Mutations at the interface of a nanobody designed against a DprA winged helix domain-containing protein

Target, a DprA winged helix domain-containing protein from an Acidobacteriota bacterium: MPPEADVMRRPQANFDALLQRIRTDYVETPGLRLTLAQAQRLWDLDRNACLVVLAALVDDHFLRREPDGRYVRAESSAASGSVA

Starting binder, a 119-residue nanobody (VHH): QVQLVESGGGLVQPGGSLRLSCAASGFTLTSYSMYWVRQAPGKGPEWLSHMSKSGGDIKYTDSVKGRFTISRDNAKNTLYLQMNSLKPDDTAVYYCVAFGSRYSFRSYWGQGTQVTVSS

Backbone model:
């Protein structure tokens, strides 16, 4: 029997809610800079899940990773006044 | 209308192999970061593999590295996961996932395909 379509066990809704939480945190806290450990604690994620979501957001240019390993919002750190 | 459809799951003995397919329609795979994710009963999702939009940056979680291979066929707009040396712990529903903020900061998931590894 094929899997039931849209059974409540699909993780998509949980992942989309997580993405909205992350977006909100970075948008509402300008200049937010998080280490991996800080991000794990803030969003209650294990290490692998946290690395995946942060890497995805960096690949999509929402975040960037600073040389010291912190993750910052790419657009807010490139705000018109600070990018010359 | 973005749609991802997984196939190729099934029952396999330990040590066996399966190849999963994820056919995309409504968008071009090369415009998104692509992932394979699995979810075993009672567990949270485990992100297995990632392929960047260009296809040149490929990553695996440690539990599948060396056994699983992500690839894609751009002409068929299809993503693949070759799974070798399967173990009972690989039993899960496997999802193909596309992510890109270009479309309202959302992810797109297929319906999932069941893989069961049991003797």
């Amino acid at each position: 029997m094929p899997p039931e379509a849209d059974v409540m066990r699909r993780p998509q809704a949980n992942f989309d809610a997580l993405l909205q939480r992350i977006r909100t945190d970075y948008v509402e806290t300008p200049g937010l800079r998080l280490t991996l450990a800080q991000a794990q604690r803030l969003w209650d994620l294990d290490r692998n899940a946290c690395l995946v979501v942060l890497a995805a957001l960096v690949d999509d240019h929402f975040l960037r990773r600073e040389p010291d390993g912190r993750y910052v919002r790419a657009e807010s750190s490139a705000a018109s006044g600070s990018v010359a | 209308q973005v749609q991802l459809v997984e196939s190729g799951g099934g029952l396999v003995q330990p040590g066996g192999s399966l190849r999963l397919s994820c056919a995309a329609s409504g968008f071009t795979l090369t415009s998104y970061s692509m992932y394979w994710v699995r979810q075993a009963p009672g567990k949270g999702p485990e992100w297995l593999s990632h392929m960047s939009k260009s296809g040149g940056d490929i990553k695996y979680t440690d539990s599948v590295k060396g056994r699983f291979t992500i690839s894609r066929d751009n002409a068929k707009n299809t993503l693949y996961l070759q799974m070798n040396s399967l173990k009972p712990d690989d039993t899960a529903v496997y999802y193909c996932v596309a992510f890109g903020s270009r479309y309202s900061f959302r992810s797109y998931w297929g319906q999932g395909t069941q893989v069961t590894v049991s003797s």

The site lay on two helical stretches of the target. Its hydrophobic center included Phe15, Leu19, Val52, Ala56 and Leu57, with Gln12 and Asp16 forming one polar edge and Asp59 and Asp60 another. Numbering is sequential along each chain and follows no antibody scheme. Below, residues belong to the binder unless marked as the target's, and each round is compared with its parent, the best design up to that point. All structures and binding effects described here were predicted by computation, not measured.

Round 1 changed serine 107 to threonine in CDR3, and the variant was predicted to bind about as strongly as the parent. Ser107 lay against target Phe15, with backbone hydrogen bonds to target Gln12 and Asp16 and a side-chain bond to that same aspartate. Threonine, which also carries a hydroxyl, kept all but the backbone bond to the aspartate. Elsewhere, Trp109 lost contact with target Phe15 while Lys53 gained contact with target Asp59. The parent was retained.

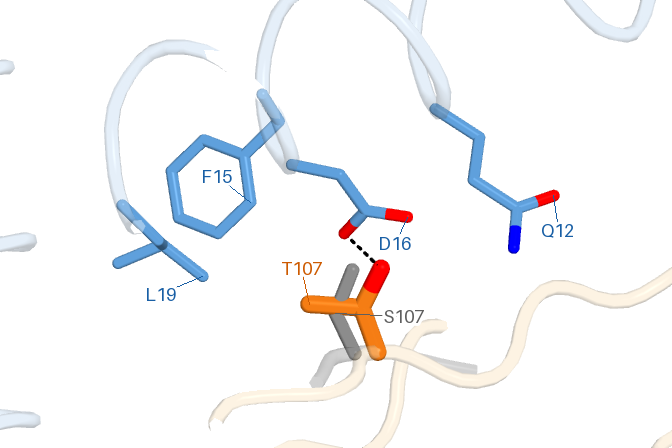
Serine 107 (gray) to threonine (orange), with target Gln12, Phe15, Asp16 and Leu19 in blue. Only one of the repeated predictions is pictured each time, with dashes for its possible hydrogen bonds; the description keeps to bonds found in a majority of the models.

Round 2 combined serine 54 to aspartate in CDR2 with serine 101 to glycine and serine 107 to isoleucine in CDR3. The predicted outcome was a greatly destabilized complex, and the set was discarded. In the parent, Ser54 had no persistent contact and Ser101 only grazed target Asp60. Loss of the Ser107 hydroxyl was therefore a plausible cause, but the variant could not be placed reliably on the target, and no mutation could be singled out.

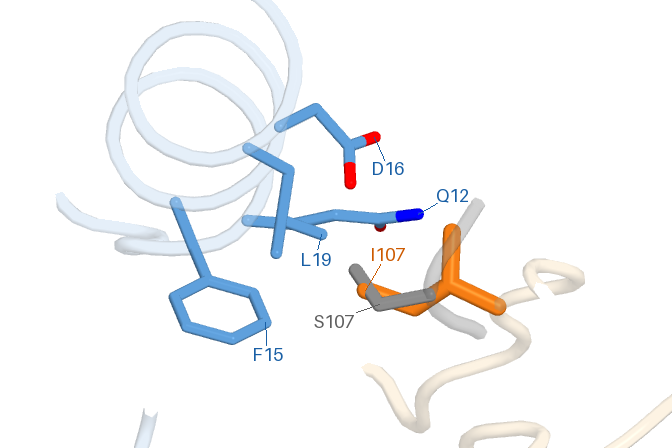
Serine 107 to isoleucine, with the variant laid onto the parent's pose beside target Gln12, Phe15, Asp16 and Leu19.

Round 3 changed serine 33 to threonine in CDR1. Computationally, this binder bound comparably to the parent, which stayed in place. Both side chains hydrogen-bonded to target Asp59, and the extra methyl group appeared to add nothing.

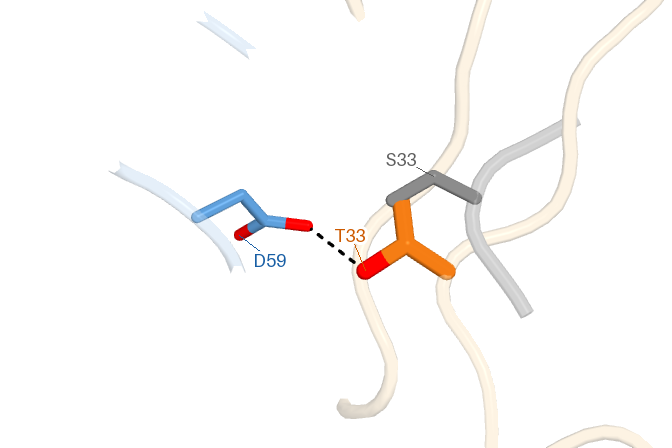
Serine 33 to threonine, with target Asp59.

Round 4 changed phenylalanine 99 to isoleucine in CDR3, and in the model the variant seemed to bind about as strongly as the parent. The ring had rested against target Leu19, Ala56, Leu57 and Asp60, whereas isoleucine met target Phe15 and Ala56. One set of largely hydrophobic contacts apparently stood in for another. Phe99 was kept.

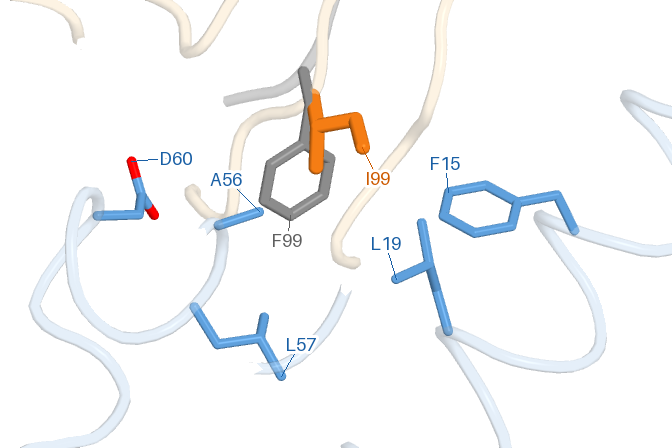
Phenylalanine 99 to isoleucine, with target Phe15, Leu19, Ala56, Leu57 and Asp60.

Round 5, tyrosine 103 to glycine in CDR3, was predicted to stabilize the complex, and the variant became the parent. Neither residue held a persistent contact with the target, although framework Trp47 gained a backbone hydrogen bond to target Asn48. Contacts at position 103 did not explain the gain; glycine may have let the loop adopt a more suitable shape.

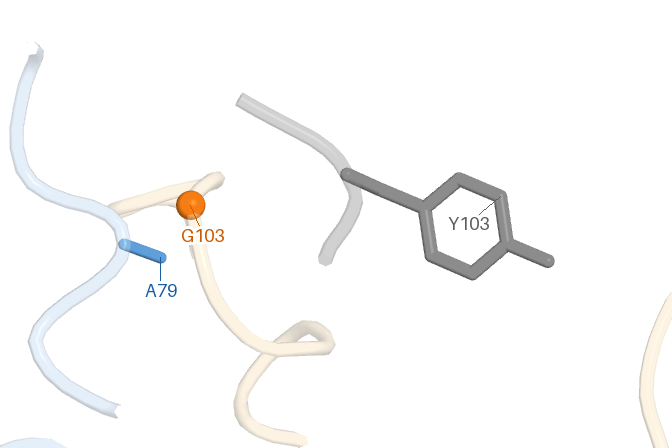
Tyrosine 103 to glycine, with the earlier binder laid onto the new pose and target Ala79 drawn.

Round 6 paired tyrosine 35 to alanine in CDR1 with serine 52 to asparagine in CDR2. Computationally, this binder bound far more favorably than the parent, and both mutations were carried forward. Alanine gave up the contact of Tyr35 with target Val52, but His50 and Phe99 now lay against that valine. Asn52 settled against target Asp59, which serine had scarcely reached, while Ser33 lost its hydrogen bond to it. Lys53 also gained packing with target Asp60. Removing the bulky tyrosine may have let its neighbors close in, although the effects of the two mutations were not separated.

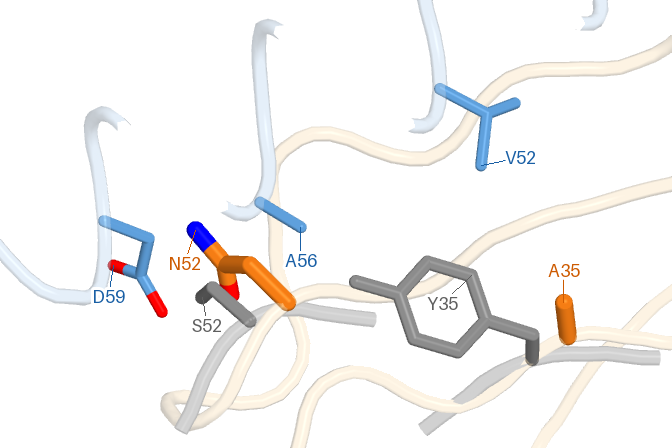
Tyrosine 35 to alanine and serine 52 to asparagine, with target Val52, Ala56 and Asp59.

Round 7 changed serine 107 to glycine. The variant was predicted to bind less strongly than the parent and was dropped. Glycine kept the backbone hydrogen bond to target Asp16 but lost the side-chain bond, along with the contacts to target Gln12 and Phe15. Phe99 also parted from target Leu19. The small serine side chain thus seemed to help anchor this end of CDR3.

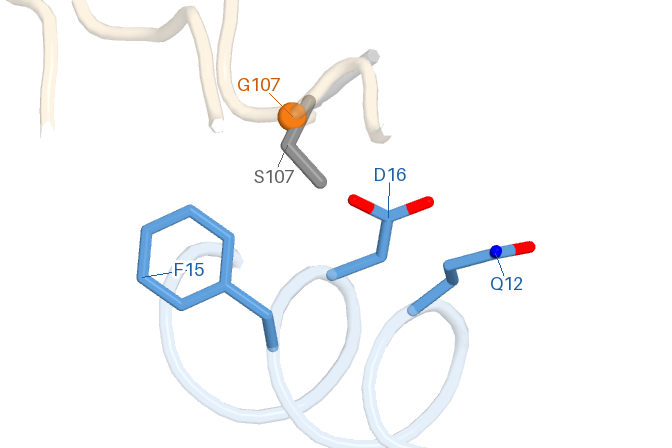
Serine 107 to glycine, with target Gln12, Phe15 and Asp16.

Round 8, serine 101 to glycine, left the predicted stability of the complex essentially unchanged. Either residue only brushed target Asp60, so there was probably little to gain or lose. The parent was retained.

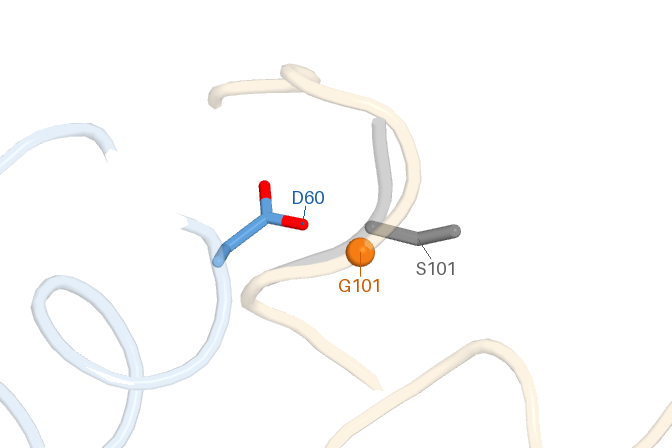
Serine 101 to glycine, with target Asp60.

Round 9 combined phenylalanine 99 to leucine with serine 107 to glutamine. Computationally, this binder bound far less favorably than the parent and was set aside. Phe99 had by then spanned target Phe15, Leu19, Val52, Val53 and Ala56, of which leucine reached only the first and last. Gln107 still touched target Phe15 and hydrogen-bonded to target Asp16, but both backbone bonds were gone. Lys53 lost its salt bridge to target Asp60 and Phe105 its backbone bond to target Gln20, while framework Gln39 and Tyr95 met target Pro11. Such scattered changes suggested that the pair had shifted the whole binder.

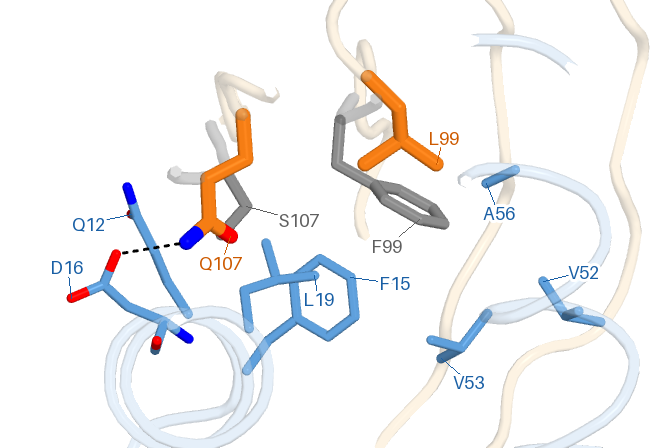
Phenylalanine 99 to leucine and serine 107 to glutamine, with target residues including Gln12, Phe15, Asp16 and Ala56.

Round 10 changed aspartate 57 to tyrosine in CDR2, phenylalanine 99 to serine and serine 107 to alanine. The variant was predicted to bind much less strongly than the parent and was not kept. Asp57 had only skimmed target Ala55, but the other two mutations removed a central hydrophobic ring and the hydroxyl bonded to target Asp16. Those losses were a likely explanation, though no dependable model of the complex emerged to confirm it.

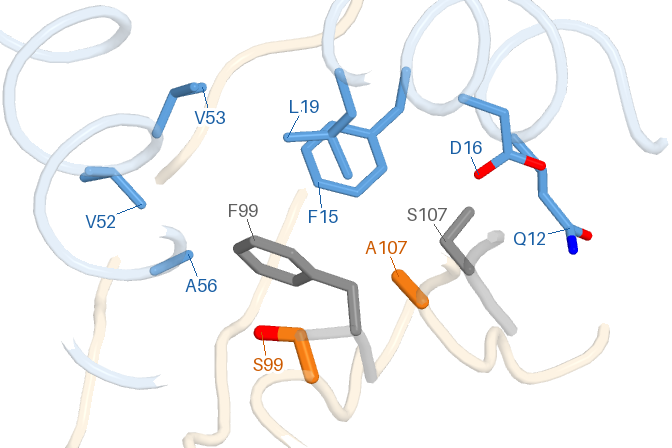
Serine 107 to alanine and phenylalanine 99 to serine, with target residues including Phe15, Asp16, Leu19 and Val52.

Round 11 introduced asparagine 52 to histidine, serine 107 to isoleucine and, next to it in CDR3, tyrosine 108 to arginine. The computed outcome was strong destabilization, and the parent stood. Asn52 had rested on target Asp59, while Tyr108 hardly reached target Gln12. Isoleucine again could not supply the side-chain hydrogen bond of Ser107, but the variant's placement was too uncertain to apportion the loss.

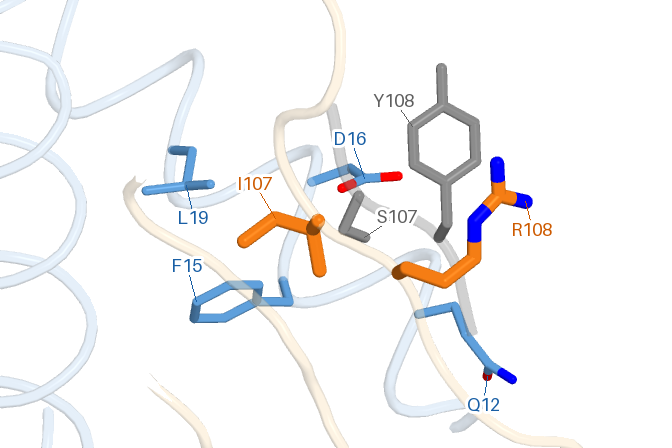
Serine 107 to isoleucine and tyrosine 108 to arginine, with target Gln12, Phe15, Asp16 and Leu19.

Round 12 combined histidine 50 to tyrosine in CDR2 with serine 101 to glycine and arginine 106 to lysine in CDR3. Computationally, this binder bound more favorably than the parent and replaced it. His50 had touched only target Val52, whereas the larger Tyr50 also covered target Ala55 and Ala56 and hydrogen-bonded to the backbone of the latter. Asn52 gained a hydrogen bond to target Asp59, and Phe99 lost contact with target Leu19 and Val53. Positions 101 and 106 stayed peripheral. The wider reach of Tyr50 over the helix was the most visible explanation, but that mutation was not tested alone.

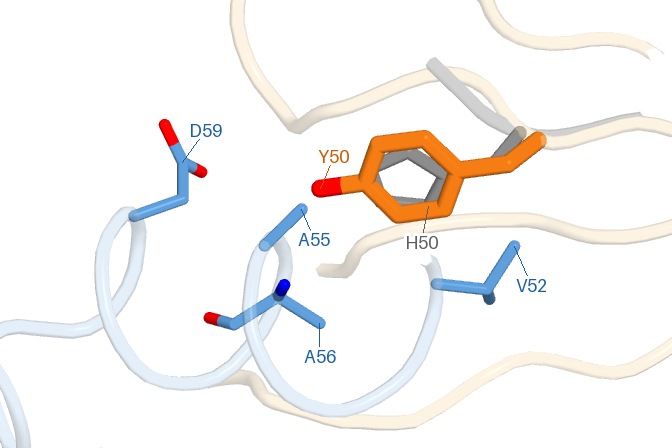
Histidine 50 to tyrosine, with target Val52, Ala55, Ala56 and Asp59.

Round 13 changed tyrosine 50 to aspartate, asparagine 52 to aspartate and tyrosine 108 to valine. The variant was predicted to bind far more weakly than the parent and was discarded. It had no well-defined position on the target. Judging from the parent, the mutations would have put one negative charge against target Val52 and Ala56 and another beside target Asp59, so both lost packing and repulsion may have contributed.

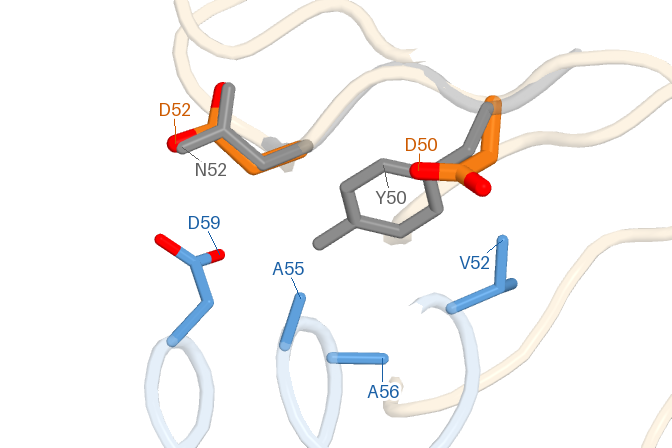
Tyrosine 50 to aspartate and asparagine 52 to aspartate, with the variant laid onto the parent's pose beside target Val52, Ala55, Ala56 and Asp59.

Round 14, serine 104 to glutamate in CDR3, left the modelled complex about as stable as before and was not adopted. Both residues made only glancing contact with target Asp60, so the added charge could presumably stay in the solvent.

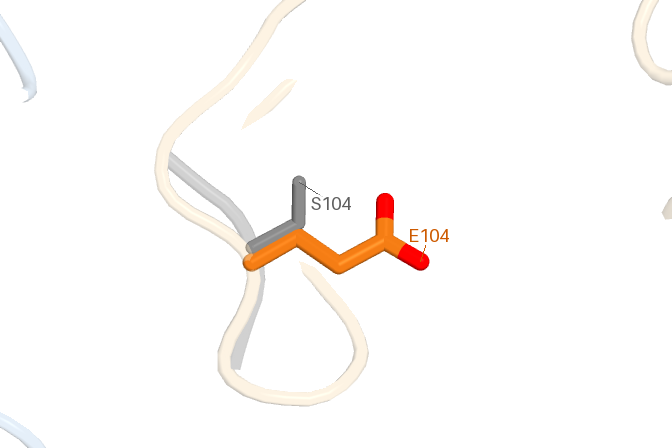
Serine 104 to glutamate, with no target residue near enough to be drawn.

Round 15 changed serine 33 to tryptophan. Computationally, this binder bound much less favorably than the parent, which was retained. Ser33 had only grazed the target, whereas tryptophan lay against target Ala55, Ala56 and Asp59 and hydrogen-bonded to the aspartate. However, Tyr50 lost both its packing and its hydrogen bond with target Ala56, and Trp47 lost its backbone bond to target Asn48. The large indole apparently made its contacts by displacing more valuable ones.

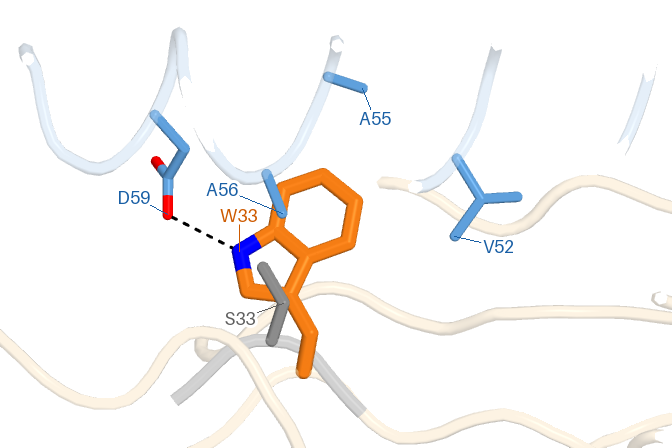
Serine 33 to tryptophan, with target Val52, Ala55, Ala56 and Asp59.

Round 16 changed tyrosine 50 to phenylalanine, and the variant was predicted to bind about as strongly as the parent. The ring still covered target Val52, Ala55 and Ala56, and only the hydrogen bond was lost, suggesting that the ring mattered more than its hydroxyl. Tyr50 was kept.

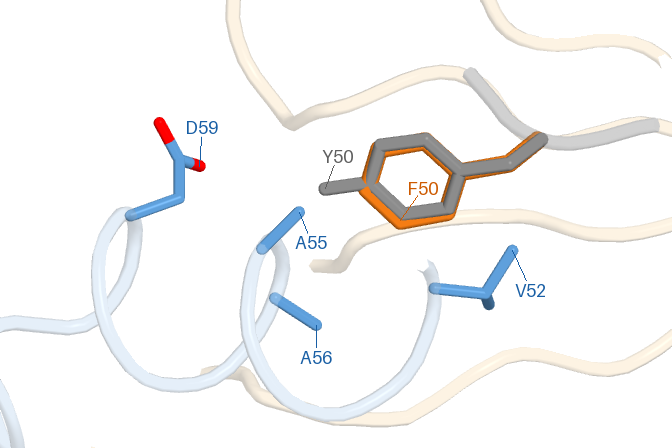
Tyrosine 50 to phenylalanine, with target Val52, Ala55, Ala56 and Asp59.

The best design overall came from round 12 and was predicted to bind far better than the starting nanobody. It carried tyrosine 35 to alanine, histidine 50 to tyrosine, serine 52 to asparagine, serine 101 to glycine, tyrosine 103 to glycine and arginine 106 to lysine.

Final binder: QVQLVESGGGLVQPGGSLRLSCAASGFTLTSYSMAWVRQAPGKGPEWLSYMNKSGGDIKYTDSVKGRFTISRDNAKNTLYLQMNSLKPDDTAVYYCVAFGGRGSFKSYWGQGTQVTVSS

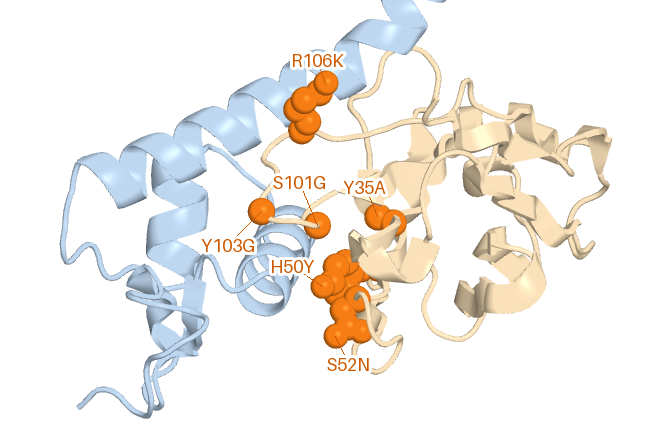
The final complex, with the target in pale blue, the binder in pale orange and the side chains that differ from the start as orange spheres.

Overall, the predictions favored a binder that covered the target's hydrophobic center with aromatic rings. Trp47 lay on target Phe15, Ala49 and Val52, and tyrosine or phenylalanine at position 50 on target Val52, Ala55 and Ala56. Phe105 covered target Leu19, Arg23, Leu57 and Phe62, and Trp109 met target Pro11, Gln12 and Phe15. Position 99, between target Phe15 and Ala56, suited a large hydrophobic residue, with isoleucine matching phenylalanine in the starting design.

At the acidic edges, the predictions favored hydrogen-bond donors and complementary charge: serine or threonine at 107 for target Asp16, Asn52 for target Asp59, and Lys53 for a salt bridge with target Asp60. They also favored glycine at 103, whose backbone bonded to target Asp60 in the final model, and alanine at 35 when paired with Asn52. They disfavored a bulky residue at 33, the combination that put aspartates at 50 and 52, and every variant lacking a hydroxyl at 107, although most of those carried other mutations as well.